Substitutions in a nanobody modelled against an MmpS family membrane protein

Target, an MmpS family membrane protein from Mycobacteriaceae: MAAVGLVVISSGGDDDRYDSHRTVVTYSVTGAAESVELVYQSADGEVHVQTVPLPWGETVTLEGEDAYFEVSAQTTDGSDQELACRVITYGTTLVEDRTVGGSVSCDGRVNGQ

Starting nanobody: QVQLAETGGGLVQPGGARTLSCAASESIRRFFDMGWYRQAPGKPRELVAEITRSGDTMYGDSLKGRFTISRDNAANTVNLQMNNLAPEDTALYYCNAWAEPDNGAPFYWGQGTQVTVSS

Predicted structure:
């Protein structure tokens, strides 16, 4: 039987902190453009790159006490149309931004409330 | 579950005005961002206006100044005042709300109300 300290099995360089903390966030992009090219991050830092029609939204579950989130979007034709992004969790807006330059970005970290 | 109901559509003469109203079900939290979209036959759906729960607004191209979106949090409604209507404004107008999803989708849509501007 492995000793109690040995059973922590933490030799992989990973931290044994409470990684079971989960936060559901919703990304939203709206605007006058018909479609946008967007990039967003999901769990484990996976990055998604796609062209989507507006309005667009996606719900992701992030893990960790202070997980990073990001969504960015830009028009597909280089126009300066107005765009807005939002990141919301549990009814609370974590970040929002609005631009009239054809691109918008919302990023930050969840504070694990 | 959020449910949205649009009212106020109908036939209107060019140059006329109309107010559309979108009522949300009583289960809605008042923190929703809401908006109006429209779709004419054979065309993609496009933004008409949106309003955040903090009151910030955004309008579709060339609609600013003729259309005004407003929010009544006590009534759980969002209203769209449309002035100086033209045949190009003929479309099915949809209300939407953006909120935490109950079923995985971040947007809730109404069934739409038709506005027809006679030529």
């Amino acid at each position: 039987m492995a000793a109690v300290g040995l059973v922590v099995i933490s030799s992989g360089g990973d931290d044994d902190r409470y990684d079971s903390h989960r936060t559901v966030v919703t990304y939203s992009v709206t605007g006058a453009a018909e479609s946008v090219e967007l990039v967003y991050q999901s769990a484990d830092g996976e990055v998604h790159v796609q062209t989507v029609p507006l309005p667009w939204g996606e719900t992701v579950t992030l893990e960790g006490e202070d997980a990073y989130f990001e969504v960015s979007a830009q028009t597909t034709d280089g126009s300066d149309q107005e765009l807005a992004c939002r990141v919301i969790t549990y009814g609370t807006t974590l970040v929002e931004d609005r631009t009239v330059g054809g691109s918008v970005s919302c990023d930050g970290r969840v504070n694990g409330q | 579950q959020v449910q949205l109901a649009e009212t106020g559509g109908g036939l209107v003469q060019p140059g006329g005005a109309r107010t559309l109203s979108c009522a949300a079900s009583e289960s809605i939290r008042r923190f929703f961002d809401m908006g109006w979209y429209r779709q004419a036959p054979g065309k993609p759906r496009e933004l008409v206006a949106e309003i955040t729960r903090s009151g910030d607004t955004m309008y579709g191209d060339s609609l600013k100044g003729r259309f005004t979106i407003s929010r009544d949090n006590a009534a759980n409604t969002v209203n769209l005042q449309m002035n100086n209507l033209a045949p190009e404004d003929t479309a099915l107008y949809y209300c939407n709300a953006w909120a935490e999803p109950d079923n995985g989708a971040p947007f809730y849509w109404g069934q739409g109300t038709q506005v027809t501007v006679s030529s």

The site was mainly a face of β-strands. Target T26, S28, T30 and G57 formed a low surface beside P55, while R86 and R98 supplied positive charge near E96 and I88. The nanobody met it with CDR3, acidic residues in CDR1 and CDR2, and part of its framework. Numbering is sequential along each chain rather than by an antibody scheme. None of these nanobodies was made or assayed; all structures and effects on binding are predictions.

The first step combined E50->D and T52->G in CDR2 with P106->Y in CDR3, and predicted affinity decreased. E50 had hydrogen-bonded to target T30 and formed salt bridges with target R86 and R98. Aspartate, one carbon shorter, held no lasting contact, and position 52 stayed marginal. Y106 added contacts with target E58 and T59, but these apparently did not compensate. The starting nanobody remained the working design.

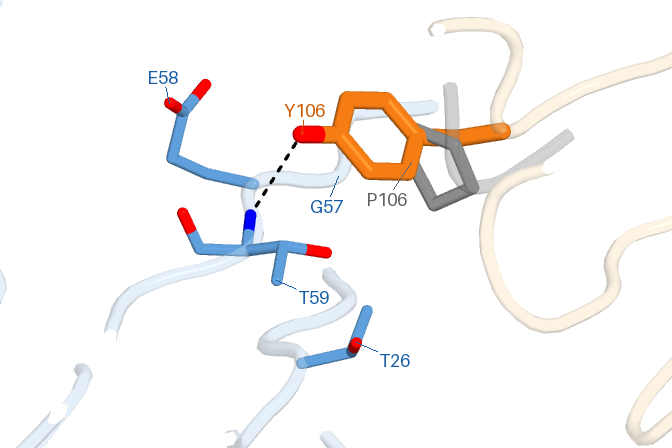
P106->Y beside target T26, G57, E58 and T59, with the old side chain gray, the new one orange and target residues blue. Here and below, any dashes link polar atoms that lie close in one sampled model; the text goes by what most predictions agree on, which may be fewer bonds.

S54->N, M58->Y and W98->D together were predicted to destabilize the complex severely. S54 had no regular partner, but M58 had rested on target G31 and E82, and W98 had covered target T26, S28, R86 and I88. The variant could not be placed reliably, so its contacts are unknown. Trading a broad ring for a small carboxylate plausibly left that patch uncovered.

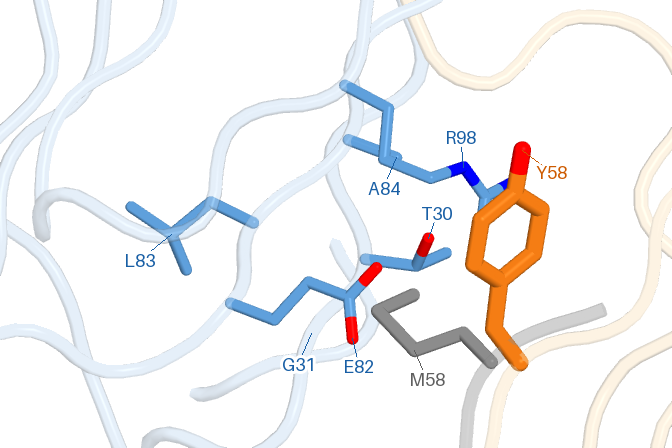
M58->Y overlaid on the working design's pose, near target G31, E82 and R98.

With D33->E, M58->G and P106->R, predicted affinity fell sharply and the binding mode became uncertain. D33 in CDR1 had formed a salt bridge with target R86, and glutamate kept the charge at a longer reach. Glycine removed the side chain at 58, while arginine replaced a compact proline lying on target T26 and G57. Any of the three could have contributed.

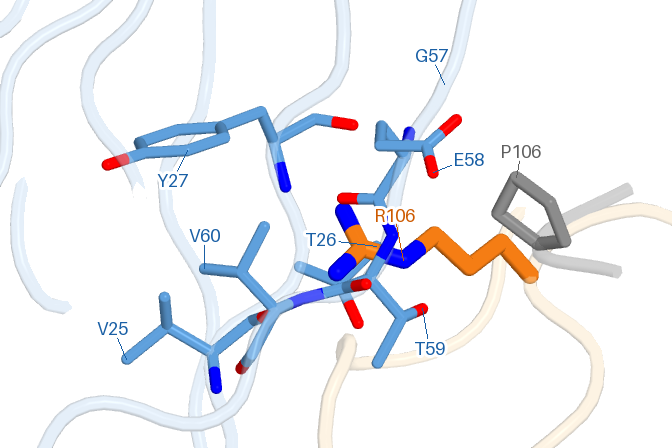
P106->R overlaid on the working design's pose, near target T26, G57, E58 and T59.

The next step made N103->D, P106->R and F107->H, all in CDR3, with a strongly negative predicted effect. N103 had made no sustained contact, whereas F107 had lain across target T30, P55, W56 and G57. No dependable complex emerged. Proline and glycine offer good surfaces for a nonpolar ring, which histidine may have matched poorly.

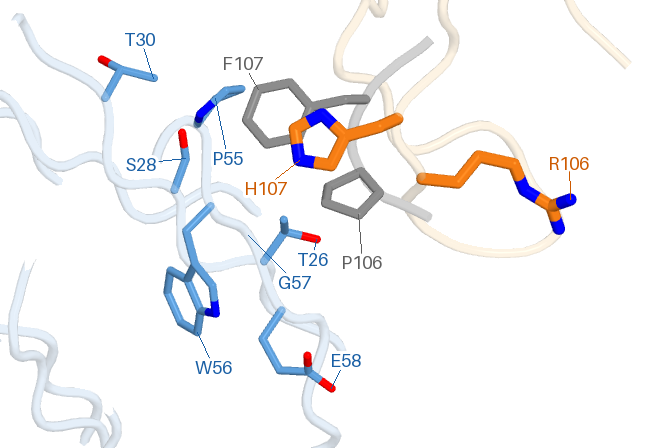
F107->H and P106->R with target T26, T30, P55, W56 and G57.

Pairing E50->K with W98->N was predicted to weaken binding greatly, again leaving the orientation unresolved. Lysine reversed a charge that had paired with target R86 and R98. Asparagine could in principle hydrogen-bond to target S28 as tryptophan had, but offered far less packing surface.

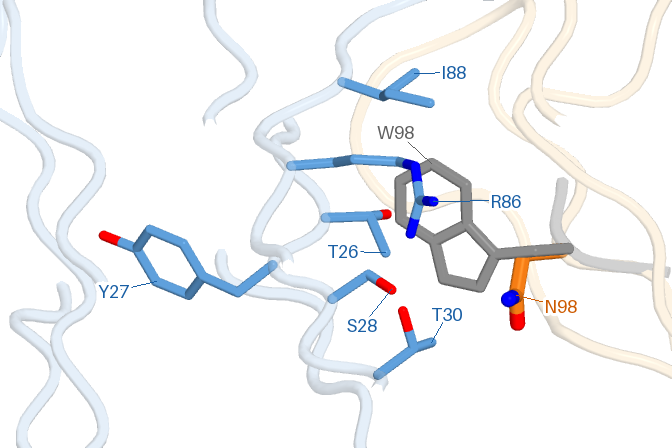
W98->N overlaid on the working design's pose, near target T26, S28, R86 and I88.

E100->D with F107->H also produced a large decrease in predicted affinity and no trustworthy structure. E100 in CDR3 had hydrogen-bonded to the backbone of target Y90 and G91, which a shorter acid might not reach. Its effect could not be separated from that of histidine at 107.

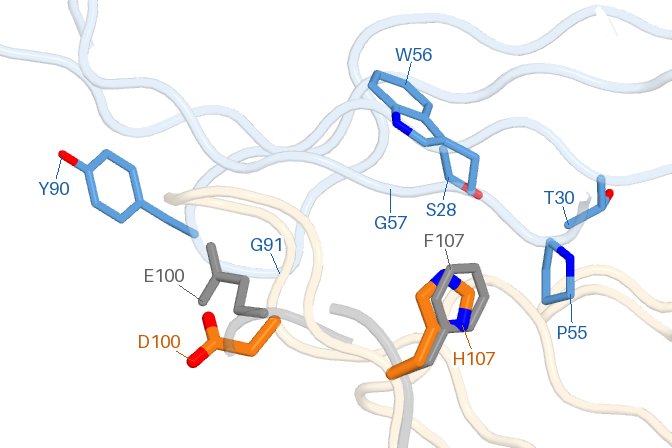
F107->H and E100->D overlaid on the working design's pose, near target P55, W56, G57, Y90 and G91.

For S54->R, M58->V and E100->F, the predicted effect was strongly negative. The new contacts could not be established. Phenylalanine cannot make the side-chain hydrogen bonds of E100, and valine may have been too short to replace M58 against target G31 and E82.

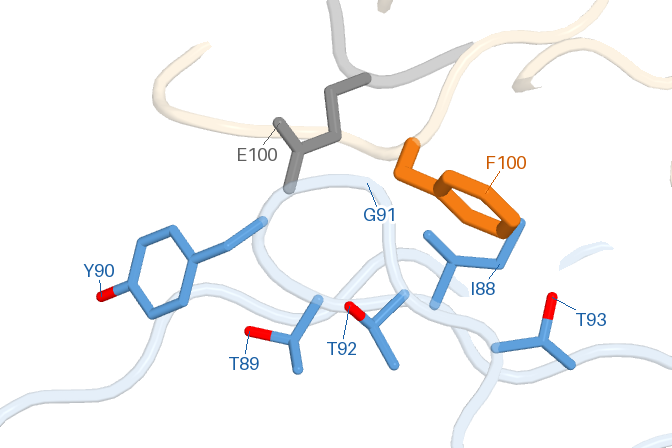
E100->F overlaid on the working design's pose, near target I88, Y90 and G91.

F31->K in CDR1 and R53->Y in CDR2 were predicted to destabilize the complex markedly. F31 had no persistent target contact and R53 only grazed target G91, yet the variant had no well-defined placement. The contacts do not explain this result, and the working design was still the starting sequence.

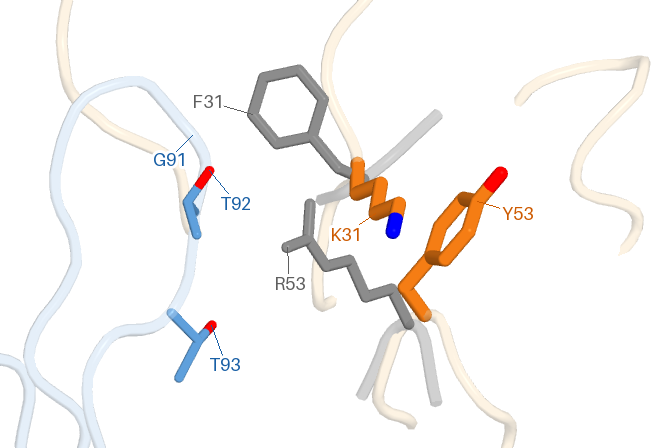
R53->Y and F31->K with target G91, T92 and T93.

D56->R, M58->I and W98->F came next, and predicted affinity increased. F98 covered the same target residues as tryptophan without the hydrogen bond to target S28, suggesting that the bond was dispensable. I58 packed against target E82 and R98, and E100 gained contact with target I88. R56 removed an acid from beside target E96 but brought a like charge near target R98, which lost its salt bridge to E50. No single substitution could be credited, and all three entered the working design.

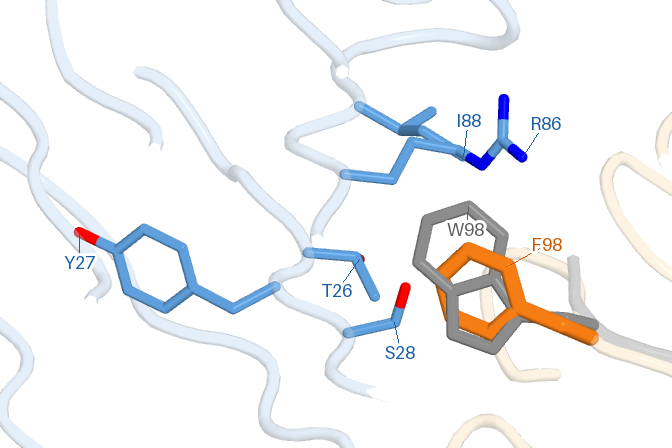
W98->F with target T26, S28, R86 and I88.

On this background, F32->M, T52->Y and F98->Q were predicted to weaken binding drastically. F32 in CDR1 had packed against target R86, I88 and G91, sharing the first two with F98. Both rings were now gone, and a bulky one stood at 52, which had only brushed target R86. With no credible model of the complex, lost packing and crowding both remained possible causes.

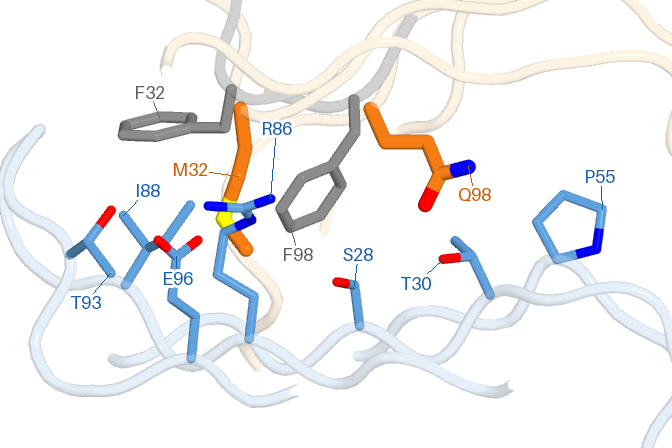
F98->Q and F32->M overlaid on the working design's pose, near target S28, R86 and I88.

F32->Y with N96->W was predicted to stabilize the complex. Tyrosine preserved the ring's packing and added hydrogen bonds to the backbone of target G91 and T92. At the base of CDR3, where N96 had no consistent partner, tryptophan reached target T30 and presumably buried more surface. Although E100 lost its contacts with target Y90, both substitutions were carried forward.

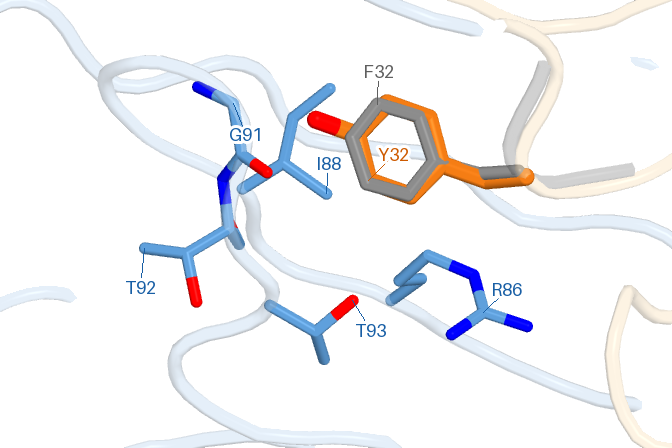
F32->Y with target R86, I88, G91 and T92.

The reversion Y32->F, combined with T52->D, increased predicted affinity. Phenylalanine gave up the hydroxyl's hydrogen bonds but kept the packing. D52 turned a glancing contact with target R86 into a salt bridge, a likely benefit despite the nearby acid of target E96. Framework Y37 and R45 gained hydrogen bonds to the backbone of target L54, and E50 gained one to that of target G31 while packing less on target T30. This variant became the working design.

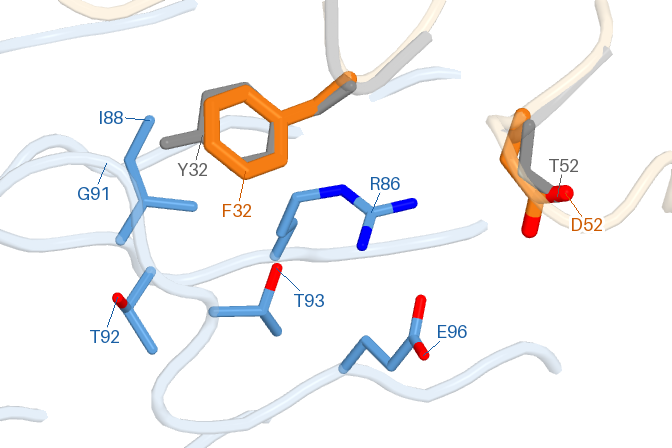
Y32->F and T52->D with target R86, I88, G91, T92 and E96.

The predicted effect of D33->N with F98->L was negative. N33 still touched target R86 but, being neutral, could not form the salt bridge. F98 had spanned target T26, Y27, S28 and I88, whereas leucine reached only S28 and I88. Hydrophobicity alone may not replace a flat ring here, although the lost charge could also account for the result.

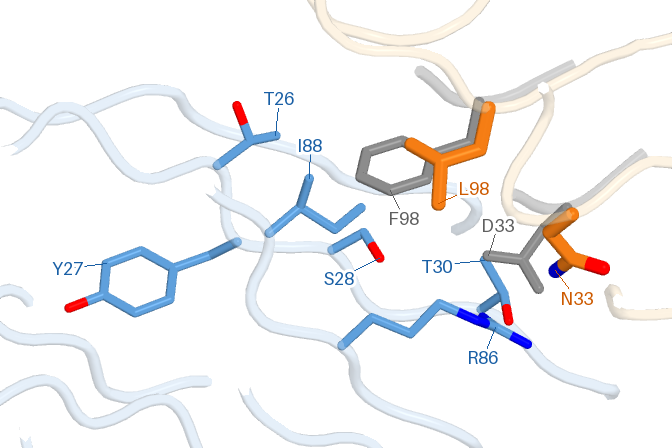
F98->L and D33->N with target T26, Y27, S28, R86 and I88.

Predicted affinity also decreased with E100->S and F107->V. Serine lost the hydrogen bonds to the backbone of target Y90 and G91 and made only fleeting contacts. Valine merely skimmed target P55, W56 and G57, where phenylalanine had packed. W96 picked up contact with target P55, but both smaller side chains seemed to lack the necessary reach.

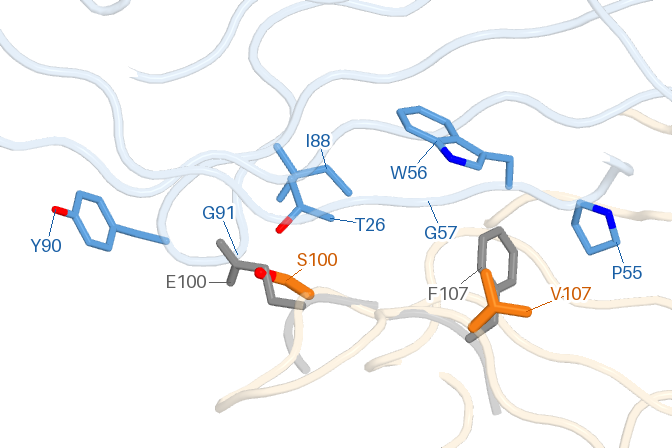
E100->S and F107->V with target P55, W56, G57, Y90 and G91.

F32->N and E50->H were predicted to weaken binding substantially. Asparagine retained contact with target R86 and I88 but not G91. Histidine made neither of glutamate's hydrogen bonds, to target T30 and the G31 backbone. The framework bonds to target L54 disappeared too, suggesting that the disturbance spread across the interface.

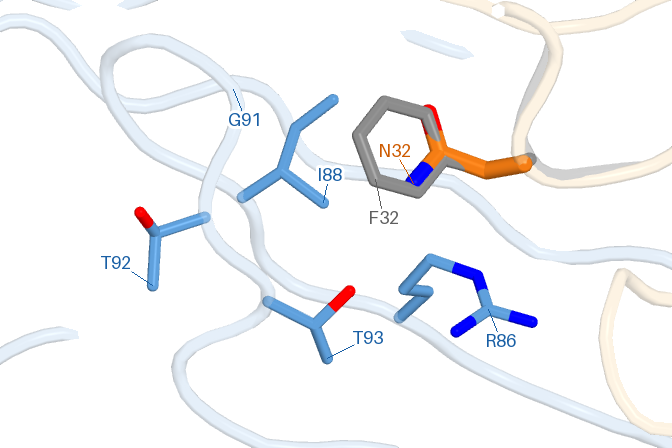
F32->N with target R86, I88 and G91.

Together, F32->L, F98->H and P106->Y caused a steep fall in predicted affinity. L32 lost contact with target G91. H98 hydrogen-bonded to target S28 but no longer covered target T26, Y27 or I88, and Y106 again bonded to the backbone of target T59. Elsewhere, Y37 lost its bond to target L54, and T57 its backbone bond to target R98. The new hydrogen bonds appeared a poor exchange for these losses.

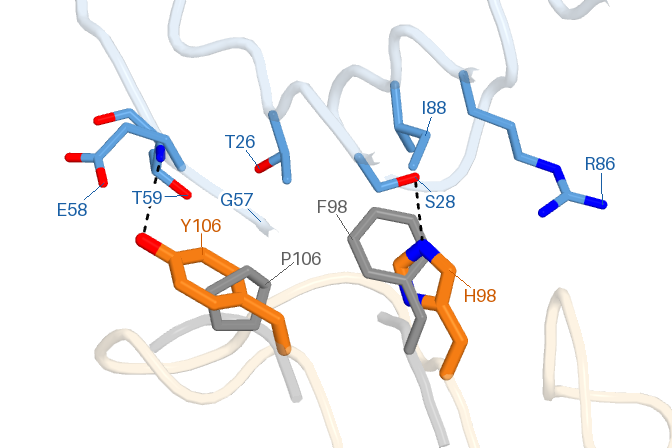
F98->H and P106->Y with target T26, S28, G57, T59 and I88.

E50->H with E100->Y was predicted to destabilize the complex. This time H50 hydrogen-bonded to target T30, though not to target G31. Y100 packed against target I88 and Y90 without glutamate's backbone hydrogen bonds, and the framework again lost its bonds to target L54. Extra packing by F32, W96 and F107 apparently did not make up the difference.

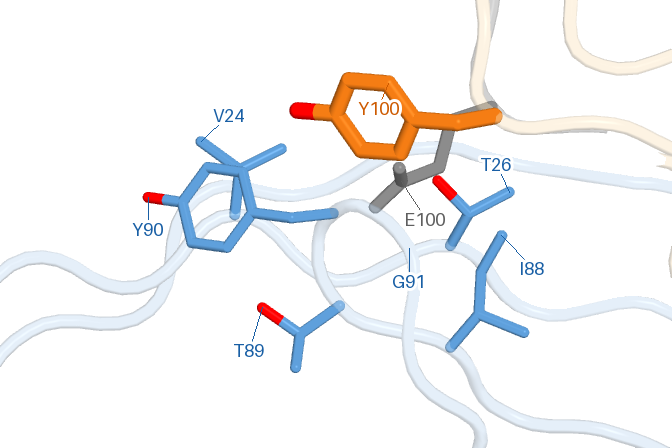
E100->Y with target I88, T89, Y90 and G91.

The best design overall was therefore the one reached with Y32->F and T52->D. It differed from the start by T52->D, D56->R, M58->I, N96->W and W98->F, and its predicted affinity was much higher. In its confidently modelled interface, R56 formed a salt bridge with target E96 while lying near the like charges of target R86 and R98.

Final nanobody: QVQLAETGGGLVQPGGARTLSCAASESIRRFFDMGWYRQAPGKPRELVAEIDRSGRTIYGDSLKGRFTISRDNAANTVNLQMNNLAPEDTALYYCWAFAEPDNGAPFYWGQGTQVTVSS

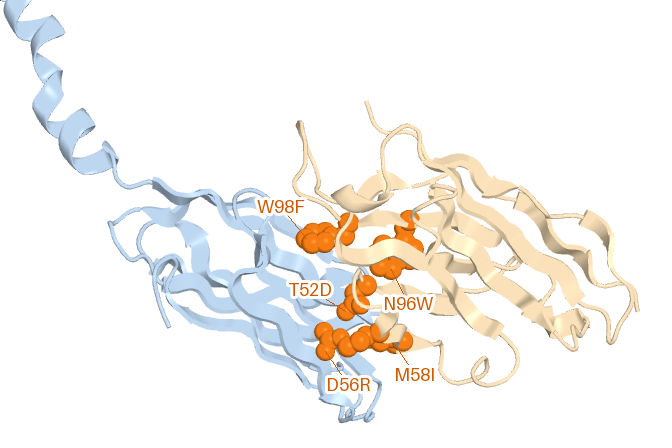
The whole final complex, with the target pale blue, the nanobody pale orange and side chains that differ from the start as orange spheres.

The predictions favored broad aromatic side chains on this target's strand face: F98 over target T26, S28 and I88, F107 over target P55 to G57, W96 against target T30, and phenylalanine or tyrosine at 32 against target R86, I88 and G91. They favored aspartates at 33 and 52 around target R86, and full-length glutamates at 50 and 100 for hydrogen bonds to target T30 and G31 and to target Y90 and G91, respectively. R56, I58 and P106 completed the preferred set, with framework Y37 and R45 holding the backbone of target L54.

The changes to avoid, by the same predictions, were replacing those rings with smaller or polar groups such as leucine, asparagine or histidine, shortening or neutralizing the acids, and putting tyrosine or arginine at 106. Because every step combined substitutions, these preferences rest on recurring patterns rather than on isolated effects.